Student: The target is a BlaI/MecI/CopY family transcriptional regulator from Actinomycetota: MSAMSPLQGDLQVQVMAVMWRRDEATVDDVRQGLPPRYRGAYTTVQTVLNRLVERGLLKRRKAGKLVQYRAAISEATYVASTVEHALAGASSGARDAVLAQLLGSMDDDQVDELRRLRKDLDEKRR

The starting design is a 78-residue minibinder: MTLEEMLRRVLRIKRQARASIRRLEREIREAERNGEDPDVIEALKDALTQEEVMLAVADVLEGPVREAMREEERRRRR

The predicted pose of the binder on its target:
Amino acid sequence: MSAMSPLQGDLQVQVMAVMWRRDEATVDDVRQGLPPRYRGAYTTVQTVLNRLVERGLLKRRKAGKLVQYRAAISEATYVASTVEHALAGASSGARDAVLAQLLGSMDDDQVDELRRLRKDLDEKRR
Amino acid sequence: MTLEEMLRRVLRIKRQARASIRRLEREIREAERNGEDPDVIEALKDALTQEEVMLAVADVLEGPVREAMREEERRRRR
């Protein structure tokens, strides 16, 4: 089951999701923000955080006795970079075909998502 | 879809995403200031992230579209 093979990958995804919603976080802050099934031991989460620093996805600094982590790049930047990288090696024909498909899909999604958001928020604010 | 149509779509998507981002940022600040329900604030922040992704992706697609247009223009002028 290739999607489940990198167990470290699954935790890394969850840790980054926490980090992208916070300004800074300690190891315990991250642990508290993880879904219950991913709340590992302090040292396990610490190891993952430090690996993400090594990959350039996080930065760390000392704040008194505790190490603070923060996202080094936004989720938007990360997703956009993966799209850019995928296109860089493509032939002109494949590139153009993918561009057409993506731009058509993005245009449709943009309108639908905004409409649904406004309706949902209006209901919650009543 | 022609390359010109692709460029128009990229620019429209970016313009609309930027406008939505500005509105959402304002709404989040107001919601936080007013102490609104955390679930409402989180929904607004989720929407903001989605628009930021939309803008960032459209931005990285613009270069390839413009490059394709320049390639087509060079072929027509030879």
């Amino acid at each position: 089951m290739s999607a489940m093979s990198p167990l470290q990958g699954d935790l890394q995804v969850q840790v980054m999701a926490v980090m992208w919603r916070r300004d800074e976080a300690t190891v315990d802050d991250v642990r508290q923000g993880l879904p219950p099934r991913y709340r590992g031991a302090y040292t396990t989460v610490q190891t993952v955080l430090n690996r993400l620093v090594e990959r350039g996805l996080l930065k760390r600094r000392k704040a008194g006795k505790l190490v603070q982590y923060r996202a080094a790049i936004s989720e938007a930047t990360y997703v956009a970079s993966t799209v850019e990288h995928a296109l860089a090696g493509a032939s002109s024909g494949a590139r153009d075909a993918v561009l057409a498909q993506l731009l058509g899909s993005m245009d449709d999604d943009q309108v639908d998502e905004l409409r649904r958001l406004r309706k949902d928020l209006d209901e919650k604010r009543r | 879809m022609t390359l010109e149509e692709m460029l128009r779509r990229v620019l429209r998507i970016k313009r609309q995403a930027r406008a939505s981002i500005r509105r959402l940022e304002r709404e989040i600040r107001e919601a936080e200031r007013n102490g609104e329900d955390p679930d409402v604030i989180e929904a607004l922040k989720d929407a903001l992230t989605q628009e930021e992704v939309m803008l960032a992706v459209a931005d990285v697609l613009e270069g390839p579209v413009r490059e394709a247009m320049r390639e087509e223009e060079r072929r027509r002028r030879r």

How does it sit?

Tutor: Every structure and outcome here is computed; none is measured. The binder's second helix lays Val53, Val57, Val60 and Leu61 along a largely nonpolar target surface that includes Ala76, Ala80, Leu99 and Leu103. Its first helix adds Met6, Val10 and Ile13, and salt bridges reach target Arg95, Asp107, Arg118 and Arg125. This is our first parent sequence.

Student: Would I regret ordering the binder with asparagine in place of Glu51 and serine in place of Glu52?

Tutor: Probably; predicted binding gets far worse. These second-helix glutamates only graze target Leu114 and Ala76, so their contacts don't explain why the variant has no reliable placement.

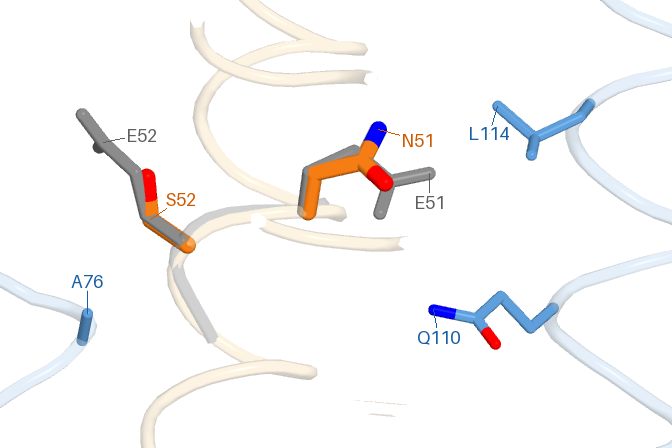
Asn51 and Ser52 on the parent pose near target Ala76, Gln110 and Leu114, with old side chains gray, new ones orange and target residues blue. Here and below, any dashes link polar atoms that lie close in one sampled model; some don't hold up in repeat predictions, and the text doesn't count them.

Student: Characterise the effect of methionine in place of Ser20 and alanine in place of Val53.

Tutor: Very unfavourable: modelled binding suffers, and the pose becomes uncertain. Ser20 has no lasting partner, whereas Val53 rests against target Ala76 and Val79. Alanine may leave that patch underfilled, though the bulkier methionine could also contribute.

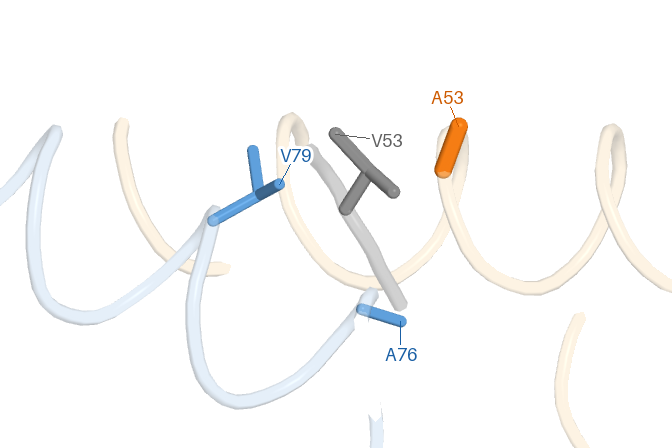
Alanine in place of Val53, beside target Ala76 and Val79.

Student: Would glutamine in place of Glu27, leucine in place of Met54 and methionine in place of Leu61 give me a better binder?

Tutor: No, a far worse one is predicted, with no convincing pose. In the parent sequence, Glu27 pairs with target Arg118, Met54 meets target Met106 and Gln110, and Leu61 nestles among target leucines 99, 102 and 103. Lost charge or altered shape could be responsible.

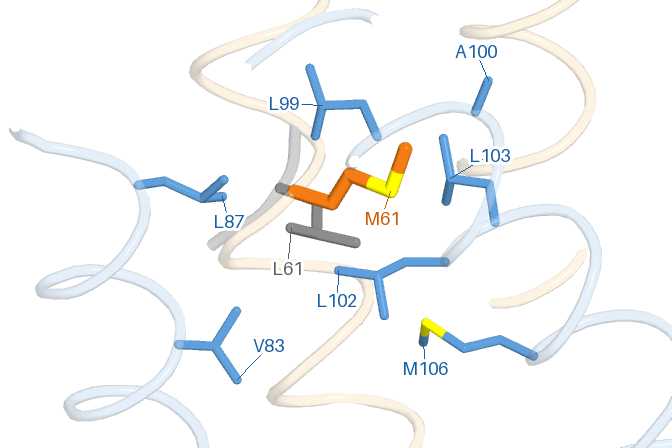
Methionine in place of Leu61 on the parent pose, near target Leu99, Leu102 and Leu103.

Student: Where does leucine in place of Glu27, with asparagine in place of Val57, land relative to the parent sequence?

Tutor: Below it in predicted binding, and in a different pose. Position 27 leaves target Arg118 for Glu75, Ala76 and Val79. Position 57 leaves target Ala80, Val83 and Met106 and merely brushes Leu114. That greasy patch plausibly suits a polar amide poorly.

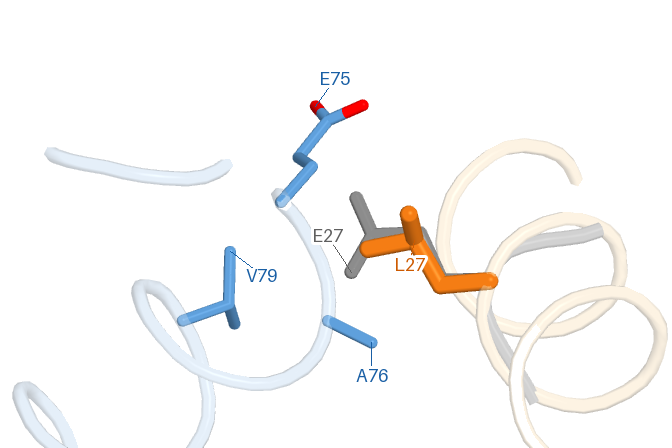
Leucine in place of Glu27 near target Glu75, Ala76 and Val79, with the old binder laid onto the new pose.

Student: Would I regret alanine in place of Arg9, aspartate in place of Glu67 and tyrosine in place of Glu71?

Tutor: Probably; expected binding falls sharply, and no dependable pose emerges. Arg9 and Glu71 form salt bridges with target Asp107 and Arg95 respectively, while Glu67 only skims Arg95. Removing both bridges may be the cost.

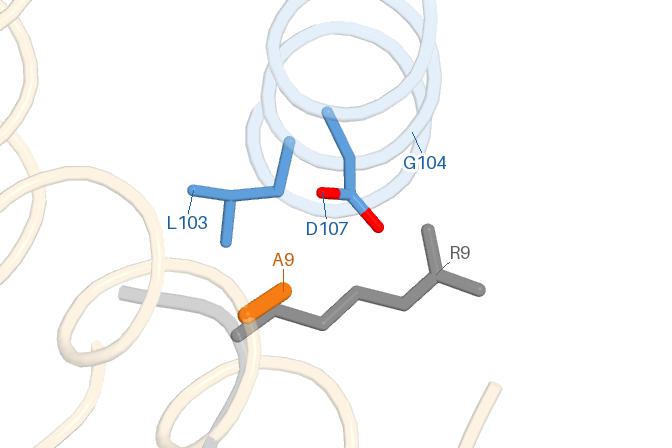
Alanine in place of Arg9 on the parent pose, near target Leu103 and Asp107.

Student: Characterise glutamine in place of Glu42 together with serine in place of Ala68.

Tutor: Favourable: predicted binding improves, and this becomes the parent sequence. Ala68, late in the second helix, hardly reaches target Arg95 and Asp96; serine adds a small hydroxyl and hydrogen-bonds to both. Position 42 gains only a glancing contact with target Arg21, so serine seems the likelier contributor, although neither mutation is tested alone.

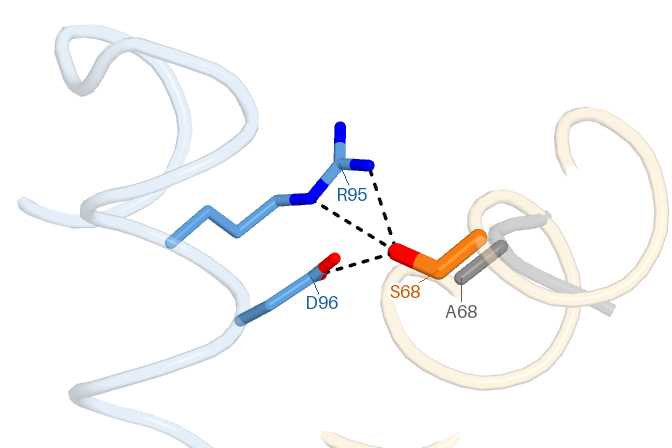
Serine in place of Ala68, beside target Arg95 and Asp96.

Student: Would lysine in place of Arg12 and aspartate in place of Glu36 give me a better binder?

Tutor: No, a worse one is expected. Position 12 loses its bridge to target Asp107 and sits near the like-charged Arg115. In the binder's loop, the shorter Asp36 no longer reaches target Arg125. Keeping the charge apparently isn't enough without the geometry.

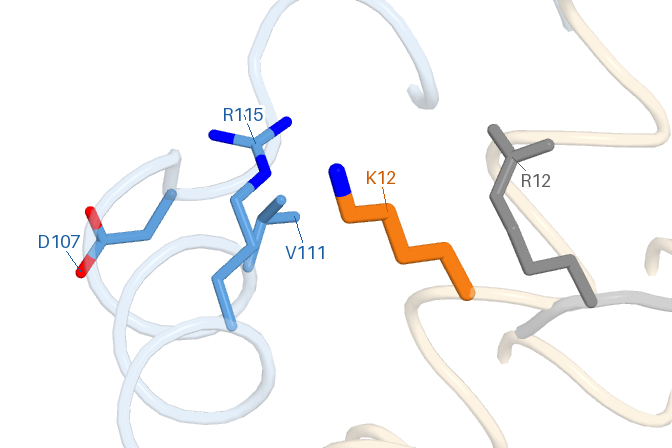
Lysine in place of Arg12, near target Asp107 and Arg115.

Student: Where does a variant land with lysine in place of Arg9, serine in place of Gln16 and lysine in place of Met54?

Tutor: Above the parent sequence in modelled binding, so it takes over. Lys9 trades the target Asp107 bridge for hydrogen bonds to the backbone of Leu103 and Met106. Lys54 still lies against target Met106 and bonds to Asp107's backbone, fitting lysine's nonpolar stem and polar tip. Position 16 touches only lightly either way, while binder Arg12 switches to target Asp108. The credit can't be divided.

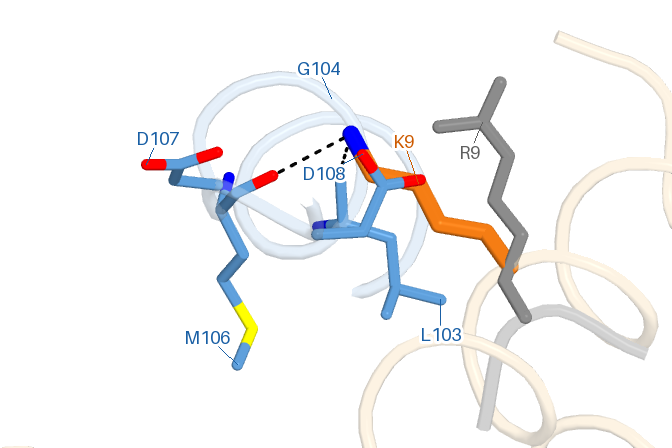
Lysine in place of Arg9, near target Leu103, Met106 and Asp107.

Student: Would I regret valine in place of Ile28, glutamine in place of Val60 and alanine in place of Pro64?

Tutor: Probably; computed binding gets much worse. Position 28 stays off the interface, 60 still meets target Ala80 and Glu84, and 64 still meets target Leu99. Packing lost elsewhere, on target Leu103, Gln110 and Leu114, suggests an indirect effect.

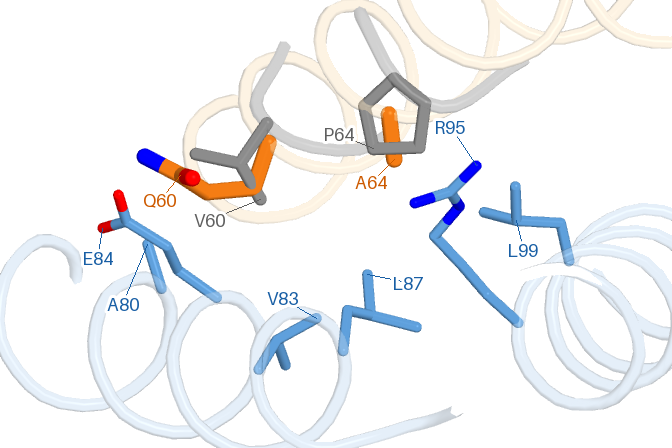
Gln60 and Ala64 replacing valine and proline, near target Ala80, Glu84 and Leu99.

Student: Characterise arginine in place of Asn34 with glutamate in place of Asp39.

Tutor: Neutral: predicted binding is essentially unaltered, and the parent sequence stays. Neither position holds a steady target contact before or after.

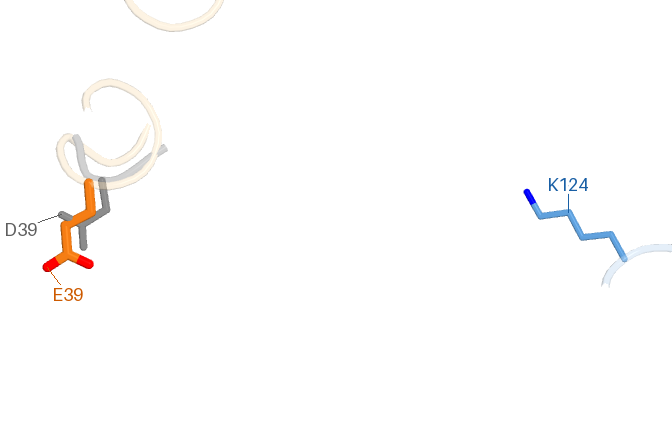
Glutamate in place of Asp39, with target Lys124.

Student: Would arginine in place of Asn34 with glutamine in place of Val60 give me a better binder?

Tutor: No, a far worse one, by prediction. Arg34 now approaches target Arg125, which may repel it. Gln60 keeps valine's partners, target Ala80 and Glu84, but may fit them less well. Since Arg34 is tolerated in the previous variant, suspicion leans toward glutamine.

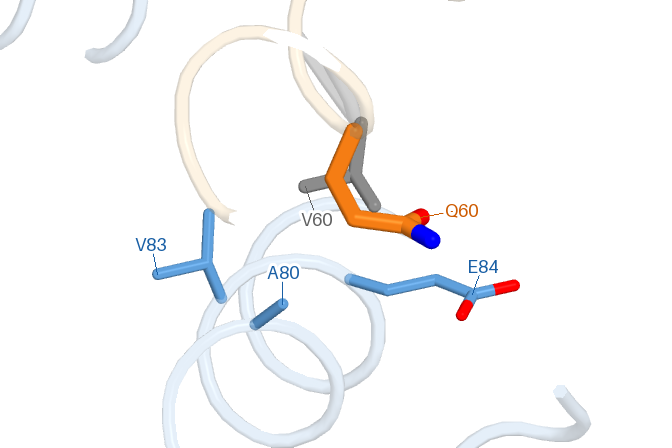
Glutamine in place of Val60, near target Ala80, Val83 and Glu84.

Student: Where do arginine in place of Lys9, histidine in place of Pro64 and alanine in place of Ser68 land?

Tutor: Far below the parent sequence in predicted binding. Arg9 still bonds to the target backbone, and His64 adds target Glu84, Leu87 and Arg95 to proline's contact with Leu99. But Ala68 forfeits the hydrogen bonds to target Arg95 and Asp96, and binder Arg12 loses its bridge. Those losses may outweigh histidine's gains.

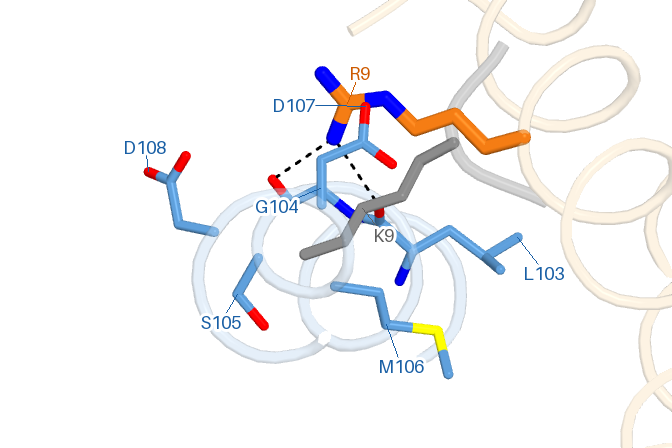
Arginine in place of Lys9, near target Leu103, Gly104 and Met106.

Student: Would I regret valine in place of Ile28 with glutamate in place of Asp39?

Tutor: Not really; expected binding is about unchanged, though neither is kept. Both positions remain without steady partners. This suggests that the earlier drop involving Val28 comes from position 60, 64 or both.

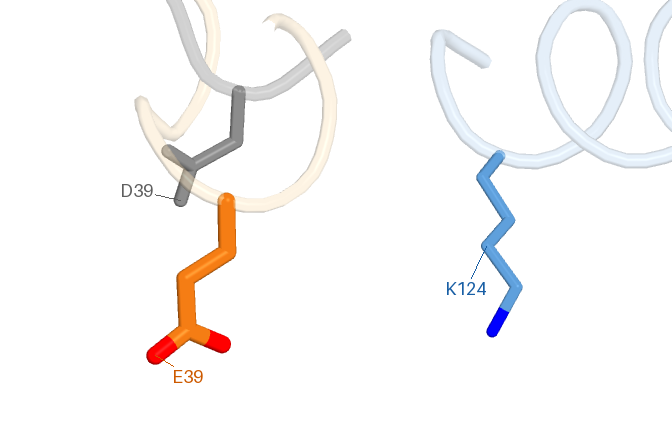
Glutamate in place of Asp39, shown with target Lys124.

Student: Characterise leucine in place of Ala56 with lysine in place of Glu71.

Tutor: Strongly unfavourable: modelled binding suffers and the pose shifts. Position 56 moves from target Ala76 to Ala80, perhaps because leucine needs more room. Reversing the charge at 71 removes the bridge to target Arg95.

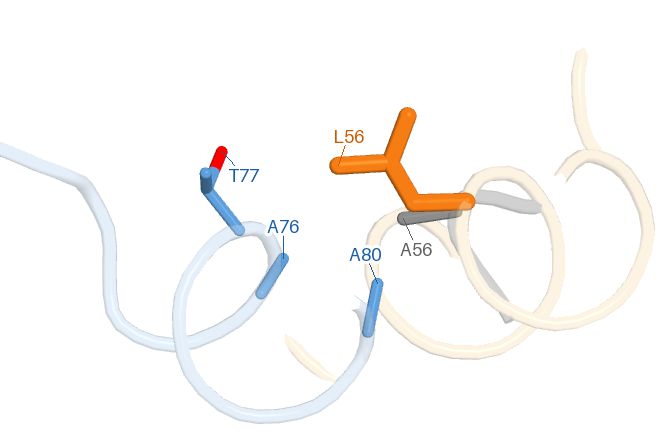
Leucine in place of Ala56, near target Ala76 and Ala80.

Student: Would asparagine in place of Thr49, and glutamine in place of both Glu51 and Val60, give me a better binder?

Tutor: No, a roughly equivalent one is predicted, so the parent sequence stands. Asn49 turns a faint contact with target Glu75 into a hydrogen bond. Gln51 bonds to target Glu113, where glutamate faces a like charge. Gln60 keeps the same neighbours; if it carries a cost, these gains may offset it.

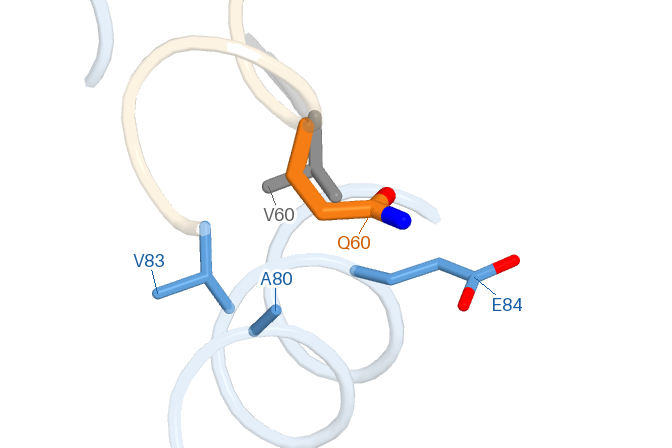
Glutamine in place of Val60, beside target Ala80 and Glu84.

Student: Where do tryptophan in place of Met6, methionine in place of Leu24 and histidine in place of Glu51 land?

Tutor: Below the parent sequence in computed binding. Trp6 retains target Leu99, Ala100 and Leu103 and adds Asp96, Met24 retains target Leu114, and His51 bonds to target Glu113. Binder Met1 loses target Leu103, possibly through crowding by tryptophan, but the contacts give no clear explanation.

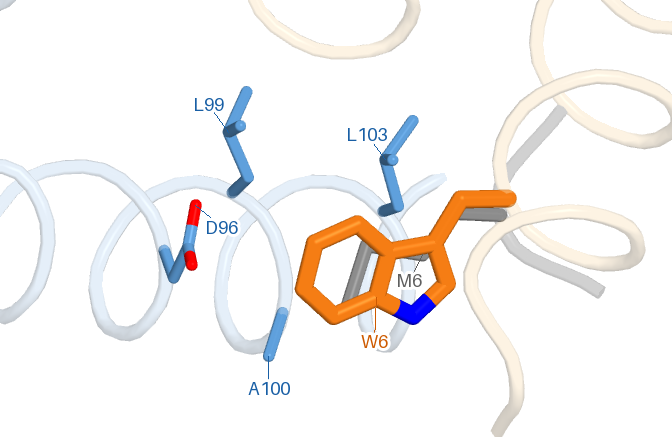
Tryptophan in place of Met6, near target Asp96, Leu99, Ala100 and Leu103.

Student: Would I regret alanine in place of Ser20, isoleucine in place of Val40 and glutamine in place of Glu51?

Tutor: No, predicted binding improves, and all three are kept. Position 20 goes from skimming target Gln110 to resting on Leu114. The larger Ile40 reaches target Arg125 as well as Leu121. Gln51 replaces likely repulsion from target Glu113 with a hydrogen bond. Binder Ser16 also bonds to target Gln110, although binder Lys54 loses its backbone bond. Any of the three mutations may contribute.

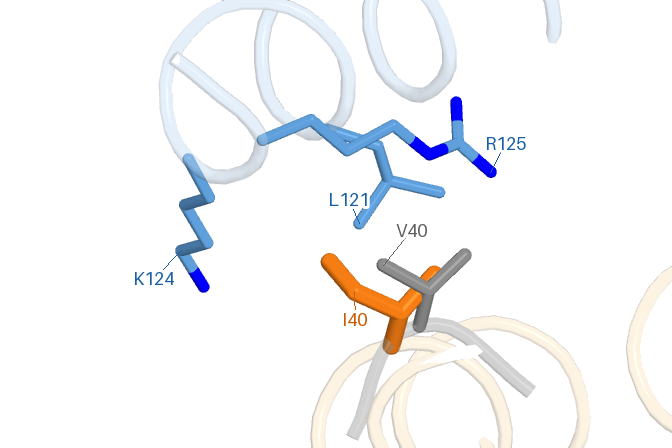
Isoleucine in place of Val40, near target Leu121 and Arg125.

Student: Which design is best overall?

Tutor: That variant, predicted to bind far better than the start: MTLEEMLRKVLRIKRSARAAIRRLEREIREAERNGEDPDIIQALKDALTQQEVKLAVADVLEGPVRESMREEERRRRR

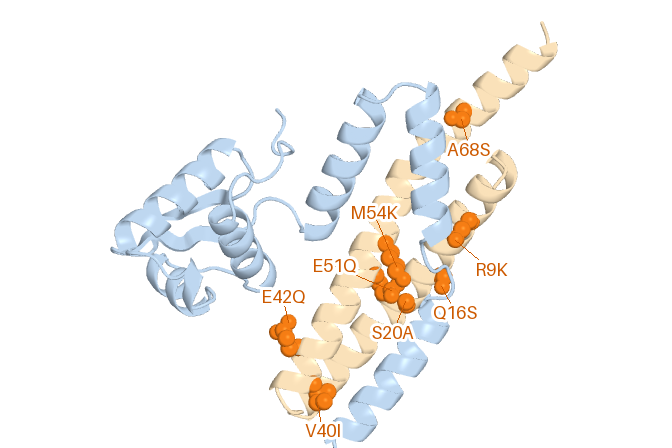
The final complex, with the target pale blue, the binder pale orange and side chains differing from the start as orange spheres.

Student: What does this target want from a binder?

Tutor: The predictions favour a nonpolar centre, with binder Met6, Val10, Val53, Val57, Val60 and Leu61 covering the target helices that bear Ala80 and Leu103. Binder Ala20 and Ile40 extend that packing to target Leu114 and Leu121.

Around it, they favour matched polar partners: Lys9 for the target backbone, Ser16 for target Gln110, Gln51 and Lys54 for target Glu113, and Ser68 for target Arg95 and Asp96. Binder Arg12 pairs with target Asp108, and glutamates 27, 36 and 71 with target arginines.

They argue against shortening or removing those salt-bridging side chains, shrinking Val53, making Val57 or Val60 polar, and adding bulk at 6 or 56. Because the mutations come in groups, each preference remains an inference.